Mutating a minibinder against the daunorubicin resistance transmembrane protein

Target sequence, possibly one domain of the protein: MYKKKIRSRSFEQIELNKEEVRQYLSEHNYKICNVDHRRWIPLVDACKHFNEWSDTEERITVFDFTYALFIIAIYDYNVPTKGTTKLVNGKQQKVLTNIYIKPTFKEETK

Starting binder, 65 residues: NEEDAEEDLVEFLLELYEDGKANFEKRAGTEMTKEEREEAEQELEEFRIFLEELMKELREKRKQQ

The two are predicted to dock like this:
Amino acid sequence: MYKKKIRSRSFEQIELNKEEVRQYLSEHNYKICNVDHRRWIPLVDACKHFNEWSDTEERITVFDFTYALFIIAIYDYNVPTKGTTKLVNGKQQKVLTNIYIKPTFKEETK
Amino acid sequence: NEEDAEEDLVEFLLELYEDGKANFEKRAGTEMTKEEREEAEQELEEFRIFLEELMKELREKRKQQ
């Protein structure tokens, strides 16, 4: 499976990553809101999705993705995010809390 | 406050680094090609260097206050 080459890392590039991550969150209906840590973003899965969505020929690591999310939540939104571990589809995955995709309304009737 | 948030960030990034190392050690011998192993090792080393530089930069910002 082909993987994009990792973006060069500099402190200037890290700040630019933050802007692209903001655009990603907006386009995919993420919310950054204090819900008492009840919702979260699974970091490995979301970073993979971000890199697939991005138009660049280079990718960022989950480390750079996590850094950008944390900075956005704390400094842009003033929302307390927390790094922790959750079971996602039976596997432990690191997450950031209070960042999440807005749930789609579903009502099932028989 | 911002100082507490910065400490929380560094702590969590260190946890990610240690998890990445542990996962690499489990997978390297059976689940990765030579190319994948080399890329993963480079990523882990570059992230370690980044964390050291980040901590230095944050410390310098505090001194300018």

The binder meets the target with two helices. The first lies along a largely hydrophobic helical face, from target Phe63 to Tyr75, and reaches the adjoining strands at Gly83, Lys94 and Leu96. The second passes target Phe63 and the loops carrying Ile6, Arg9 and Thr61. All structures and binding outcomes here are computed, and none is measured. Each round makes one mutation in the current lead, the best binder so far.

Round 1. Phe47Trp enlarges a ring on the binder's second helix that rests against target Phe63. The predicted call is no difference, and the starting design remains the current lead. Tryptophan keeps that contact and adds a hydrogen bond to target Thr61, apparently for no net gain.

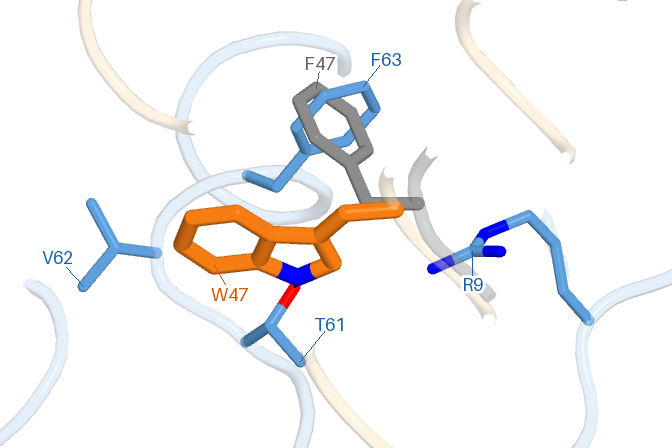
Phe47Trp beside target Thr61 and Phe63, with the old side chain gray, the new one orange and target residues blue. The close-ups each come from a single predicted structure, whose polar contacts are dashed; the discussion ignores those that don't recur across predictions.

Round 2. Phe50Tyr adds a hydroxyl to a second-helix ring lying against target Arg9. Predicted binding suffers, and the mutation is dropped. Tyrosine still meets the arginine, so the contacts do not explain the loss; perhaps the hydroxyl is costly to take out of water.

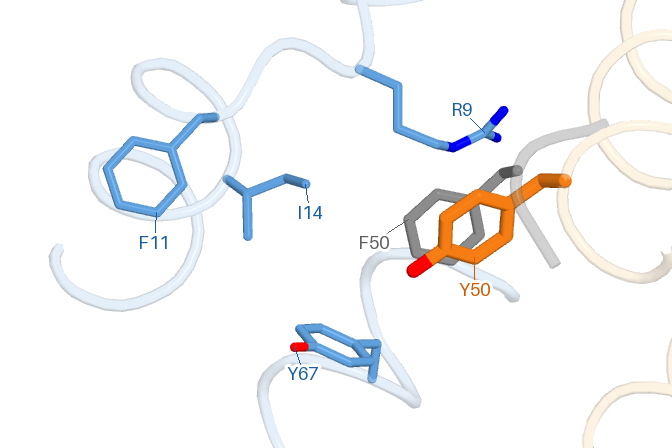
Phe50Tyr with target Arg9, Phe11, Ile14 and Tyr67.

Round 3. Phe12Glu replaces a first-helix ring seated among target Leu43, Thr66, Gly83, Lys94 and Leu96. Modelled affinity is greatly diminished relative to the current lead, so Phe12 stays. The variant cannot be placed reliably on the target. A carboxylate is probably a poor occupant of this mostly nonpolar pocket.

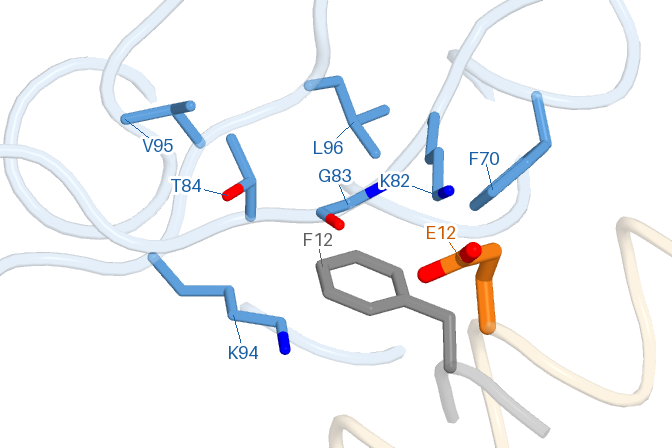
Phe12Glu with target Phe70, Gly83, Lys94 and Leu96.

Round 4. Tyr17Arg changes a first-helix residue that only grazes target Phe63. The variant's computed affinity is far lower than the current lead's, and it is discarded. No dependable binding geometry emerges, and so light a contact hardly explains the loss. The tyrosine may support the binder's own fold, or the added positive charge may be unwelcome.

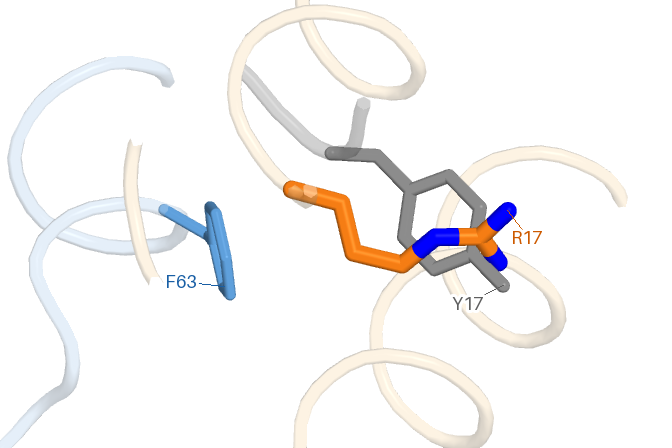
Tyr17Arg, superimposed on the earlier design's pose, with target Phe63.

Round 5. Glu43Asn removes a second-helix charge that pairs with target Arg59, on a side chain also touching Ile6 and Thr61. The variant is predicted to perform on par with the current lead and is not adopted. Asparagine keeps only the Ile6 contact, while binder Glu39 gains a hydrogen bond to that residue's backbone, which may compensate.

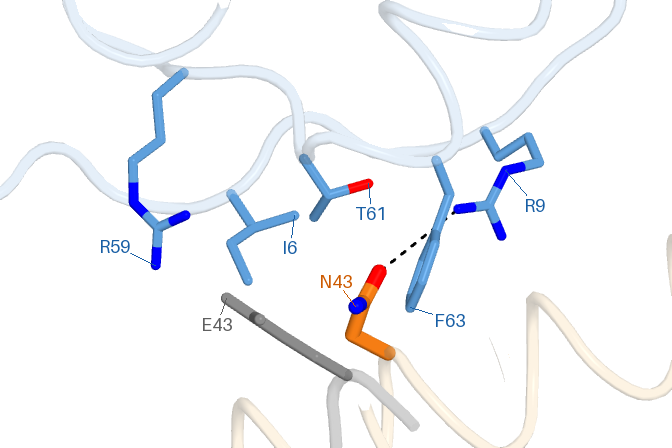
Glu43Asn with target Ile6, Arg59 and Thr61.

Round 6. Glu15Ala removes a salt bridge from the first helix to target Lys94. The computed verdict is no difference, so Glu15 stays. Alanine scarcely reaches the lysine. The bridge seems dispensable, possibly because binder Asp19 pairs with the same residue.

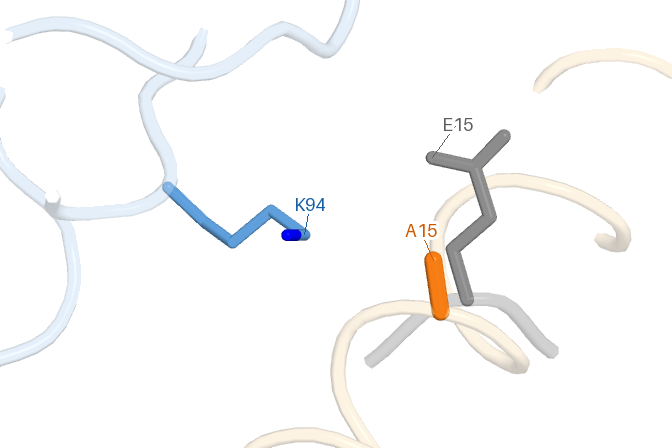
Glu15Ala with target Lys94.

Round 7. Phe12Trp offers a larger ring to the pocket where phenylalanine touches target Leu43, Thr66 and the strands. Modelled binding suffers badly, and the current lead stands. There is no trustworthy pose to inspect. Since tryptophan is also aromatic and hydrophobic, the likely problem is its size or shape.

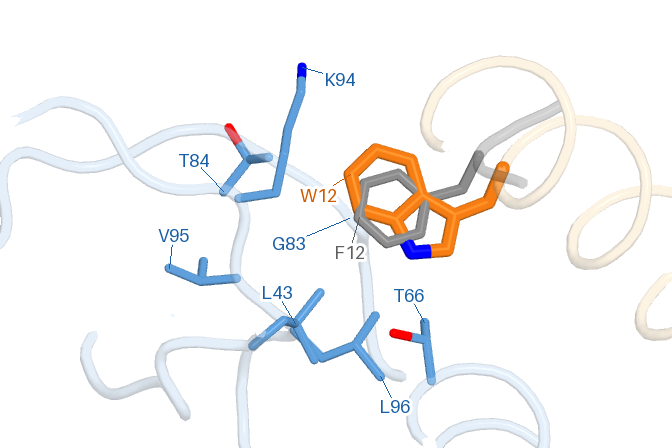
Phe12Trp with target Leu43, Thr66, Gly83, Lys94 and Leu96.

Round 8. Glu2Tyr alters the start of the first helix, where glutamate leans on target Tyr75. Predicted affinity is retained without improvement, and the mutation is left behind. Tyrosine touches target Ile74 as well as Tyr75, but extra contact at a helix end that may fray seems to count for little.

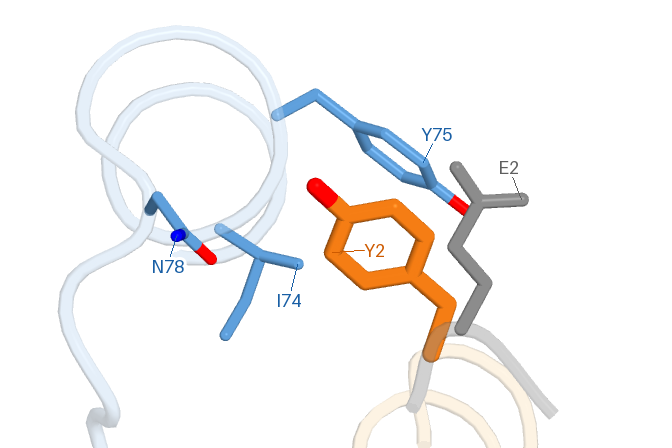
Glu2Tyr with target Ile74, Tyr75 and Asn78.

Round 9. Phe47Glu puts an acid in place of the ring against target Phe63. Computed affinity is far higher, and this variant becomes the current lead. Glutamate still touches Phe63, presumably through its methylenes. Binder Leu13 and Phe50 now reach that ring too, and binder Glu46 forms a salt bridge with target Arg9. In exchange, binder Glu15 and Glu39 lose their salt bridges and Leu16 leaves the ring. The same new Phe63 contacts appear without benefit in round 1, so the gain may owe more to a better seating of the acidic helix beside Arg9.

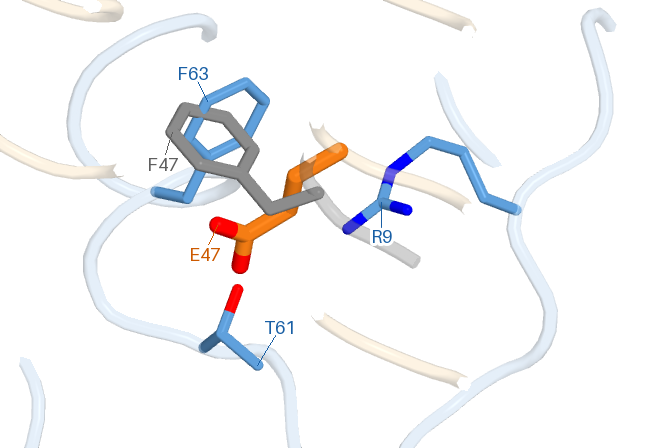
Phe47Glu with target Arg9, Thr61 and Phe63.

Round 10. Glu43Asp shortens an acid that now bridges to target Arg9, touches Ile6 and Thr61, and sits near the like charge of Asp64. In the prediction it performs on par with the current lead, which is kept. Aspartate loses Thr61 but preserves both the bridge and the unfavorable neighbor, so the electrostatic balance probably changes little.

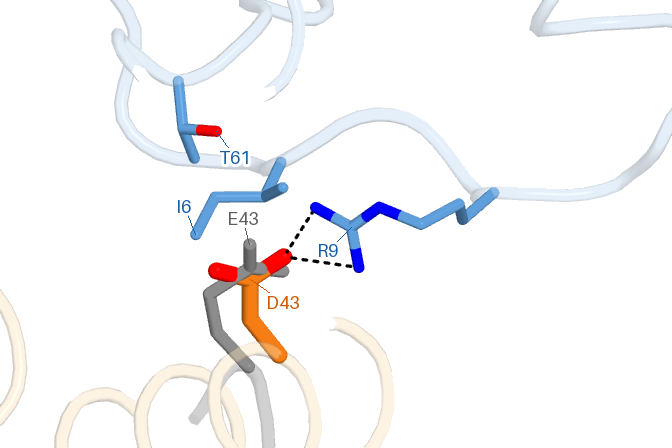
Glu43Asp with target Ile6, Arg9 and Thr61.

Round 11. Phe12His tries a smaller, more polar ring in the pocket formed by target Leu43, Thr66, Gly83, Lys94 and Leu96. The predicted call is worse, and phenylalanine stays. Histidine touches target Phe70, Gly83 and Lys94 but gives up both leucines and the threonine. Taken with glutamate and tryptophan, this suggests a pocket that selects for both nonpolar character and fit.

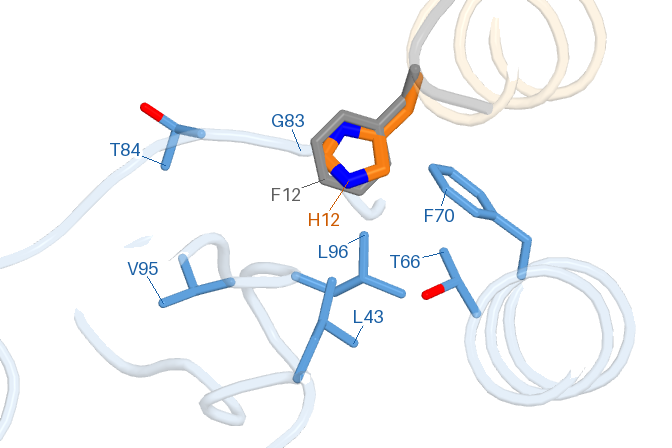
Phe12His with target Leu43, Thr66, Phe70, Gly83 and Leu96.

Round 12. Glu47Asp takes one methylene from the acid resting on target Phe63. Computed binding suffers severely, so Glu47 is kept. Aspartate still touches Phe63 and makes its own salt bridge to target Arg9, but binder Glu43 loses its hold on Arg9 and Thr61, and binder Glu39 leaves target Ile6. The new bridge may come at the expense of the surrounding arrangement.

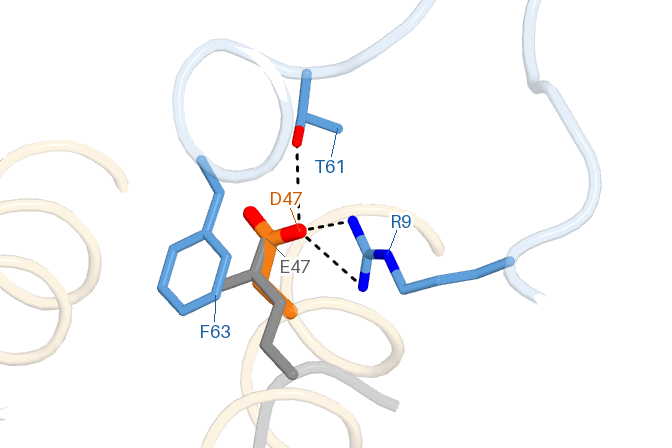
Glu47Asp with target Arg9, Thr61 and Phe63.

Round 13. Leu9Met changes a first-helix side chain lying against target Tyr67 and Phe70. Predicted affinity improves, and the current lead now carries Leu9Met + Phe47Glu. Methionine keeps both aromatic partners and extends to target Ile71 and Ile74. Binder Glu6, Phe12 and Leu13 also gain contacts with target Tyr75, Phe70 and Tyr67, respectively. The longer, unbranched chain probably lets the two helical faces fit more closely.

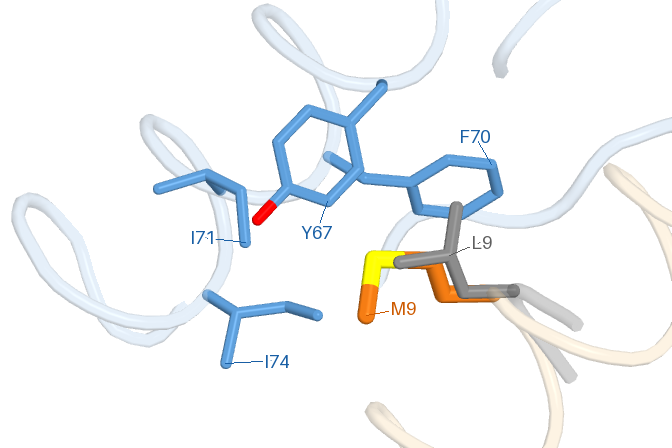
Leu9Met with target Tyr67, Phe70, Ile71 and Ile74.

Round 14. Glu47Asp again shortens the acid against target Phe63, now with binder Met9 present. Modelled affinity is similar to that of the current lead, which stays. Aspartate again touches Phe63 and pairs with target Arg9, while binder Glu43 and Glu46 both lose their bridges to it. The contacts do not explain the contrast with round 12, though a better seated first helix might make the second more forgiving.

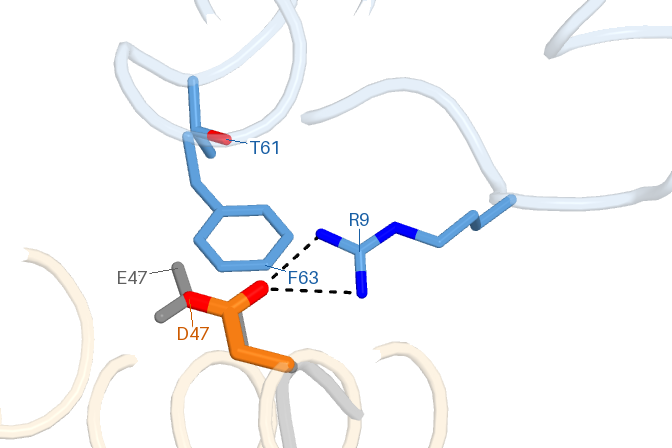
Glu47Asp with target Arg9, Thr61 and Phe63.

Round 15. Asp8Glu lengthens a first-helix acid that just brushes target Phe70 and Lys82. The variant is expected to bind about as well as the current lead and is not carried forward. Glutamate contacts both residues more fully and hydrogen bonds to the backbone of target Gly83. The cost of ordering and desolvating a flexible acid may cancel those gains.

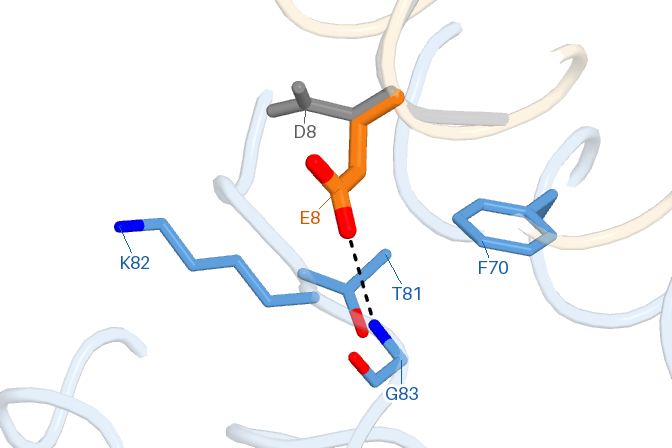
Asp8Glu with target Phe70, Lys82 and Gly83.

Round 16. Phe50Asp replaces a ring that now sits among target Arg9, Ile14, Phe63 and Tyr67. The computed verdict is far worse, and the mutation is dropped. Aspartate bridges to Arg9 and still touches Phe63, but loses Ile14 and Tyr67 and lies close to target Asp64. Lost hydrophobic packing and charge repulsion probably outweigh the bridge, even though an acid is favored one turn away at binder position 47.

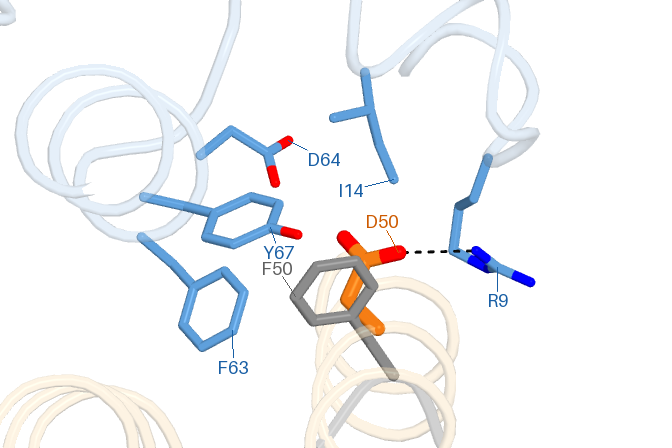
Phe50Asp with target Arg9, Ile14, Phe63, Asp64 and Tyr67.

Round 17. Ala5Trp puts a large ring on the first helix where a methyl group touches target Ile74. Predicted affinity holds level, and the current lead is unchanged. Tryptophan keeps Ile74 and spreads onto target Asn78, Val79 and Pro80. This edge of the site appears to have room for bulk without rewarding it.

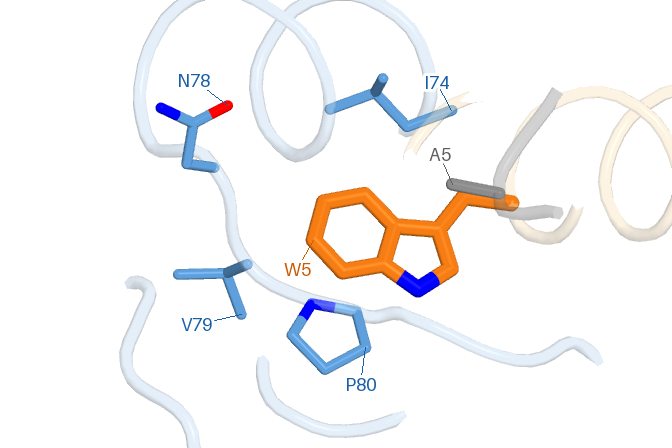
Ala5Trp with target Ile74, Asn78, Val79 and Pro80.

Round 18. Phe50Tyr adds the hydroxyl with the ring now contacting target Arg9, Ile14, Phe63 and Tyr67. Computed affinity is far lower than the current lead's, so Phe50 stays. Tyrosine keeps the first three partners but loses Tyr67. Elsewhere, binder Met9 leaves target Ile74, binder Leu16 leaves target Phe63, and binder Glu43 loses its salt bridge. Accommodating a polar group here may shift both helices, which would fit the poor showing of every replacement at this position.

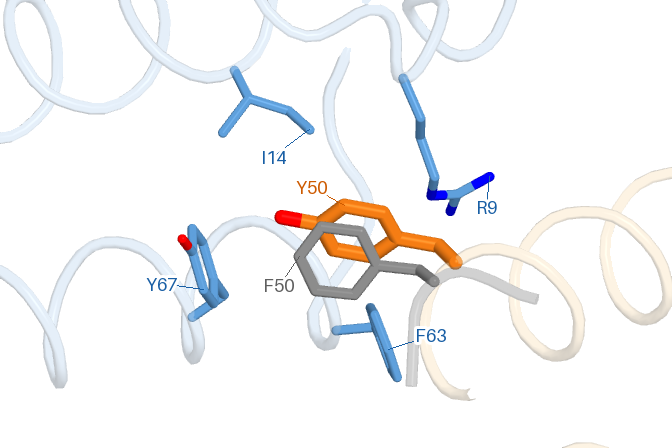
Phe50Tyr with target Arg9, Ile14, Phe63 and Tyr67.

The best design overall is Leu9Met + Phe47Glu, from round 13. It is predicted to bind far better than the starting design, and its interface is modelled with confidence.

Final sequence: NEEDAEEDMVEFLLELYEDGKANFEKRAGTEMTKEEREEAEQELEEERIFLEELMKELREKRKQQ

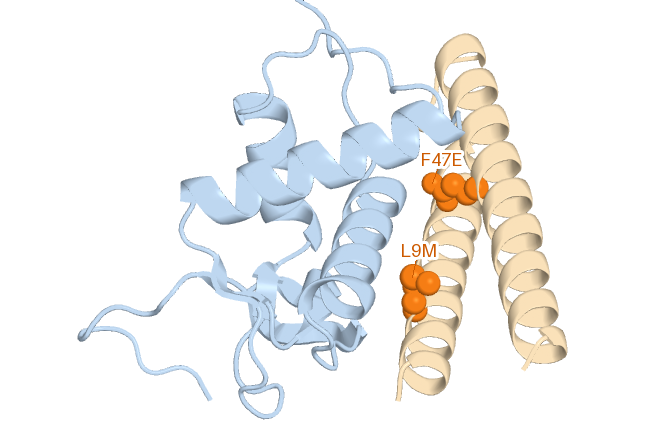
The whole final complex, with the target pale blue, the binder pale orange and the side chains from Leu9Met + Phe47Glu as orange spheres.

The predictions favor a binder with a closely fitted hydrophobic stripe on its first helix. Position 9 prefers methionine to leucine, reaching across target Tyr67, Phe70, Ile71 and Ile74. Position 12 wants phenylalanine in the pocket between the target's helices and strands. Binder Leu13 and Leu16, which are not varied, continue the stripe over target Phe63 and Thr66, and binder Tyr17 is worth keeping despite its slight contact.

On the second helix, the predictions favor phenylalanine at position 50, against target Ile14, Phe63 and Tyr67, and glutamate at 47, with binder acids at 43 and 46 placed to meet target Arg9. They disfavor a charged, polar or larger residue at 12, a hydroxyl or acid at 50, and arginine at 17. At 47, aromatic rings fall well short of glutamate and aspartate is unreliable. Binder positions 2, 5, 8, 15 and 43 tolerate the mutations tried, but added contacts around the rim bring no predicted gain in affinity.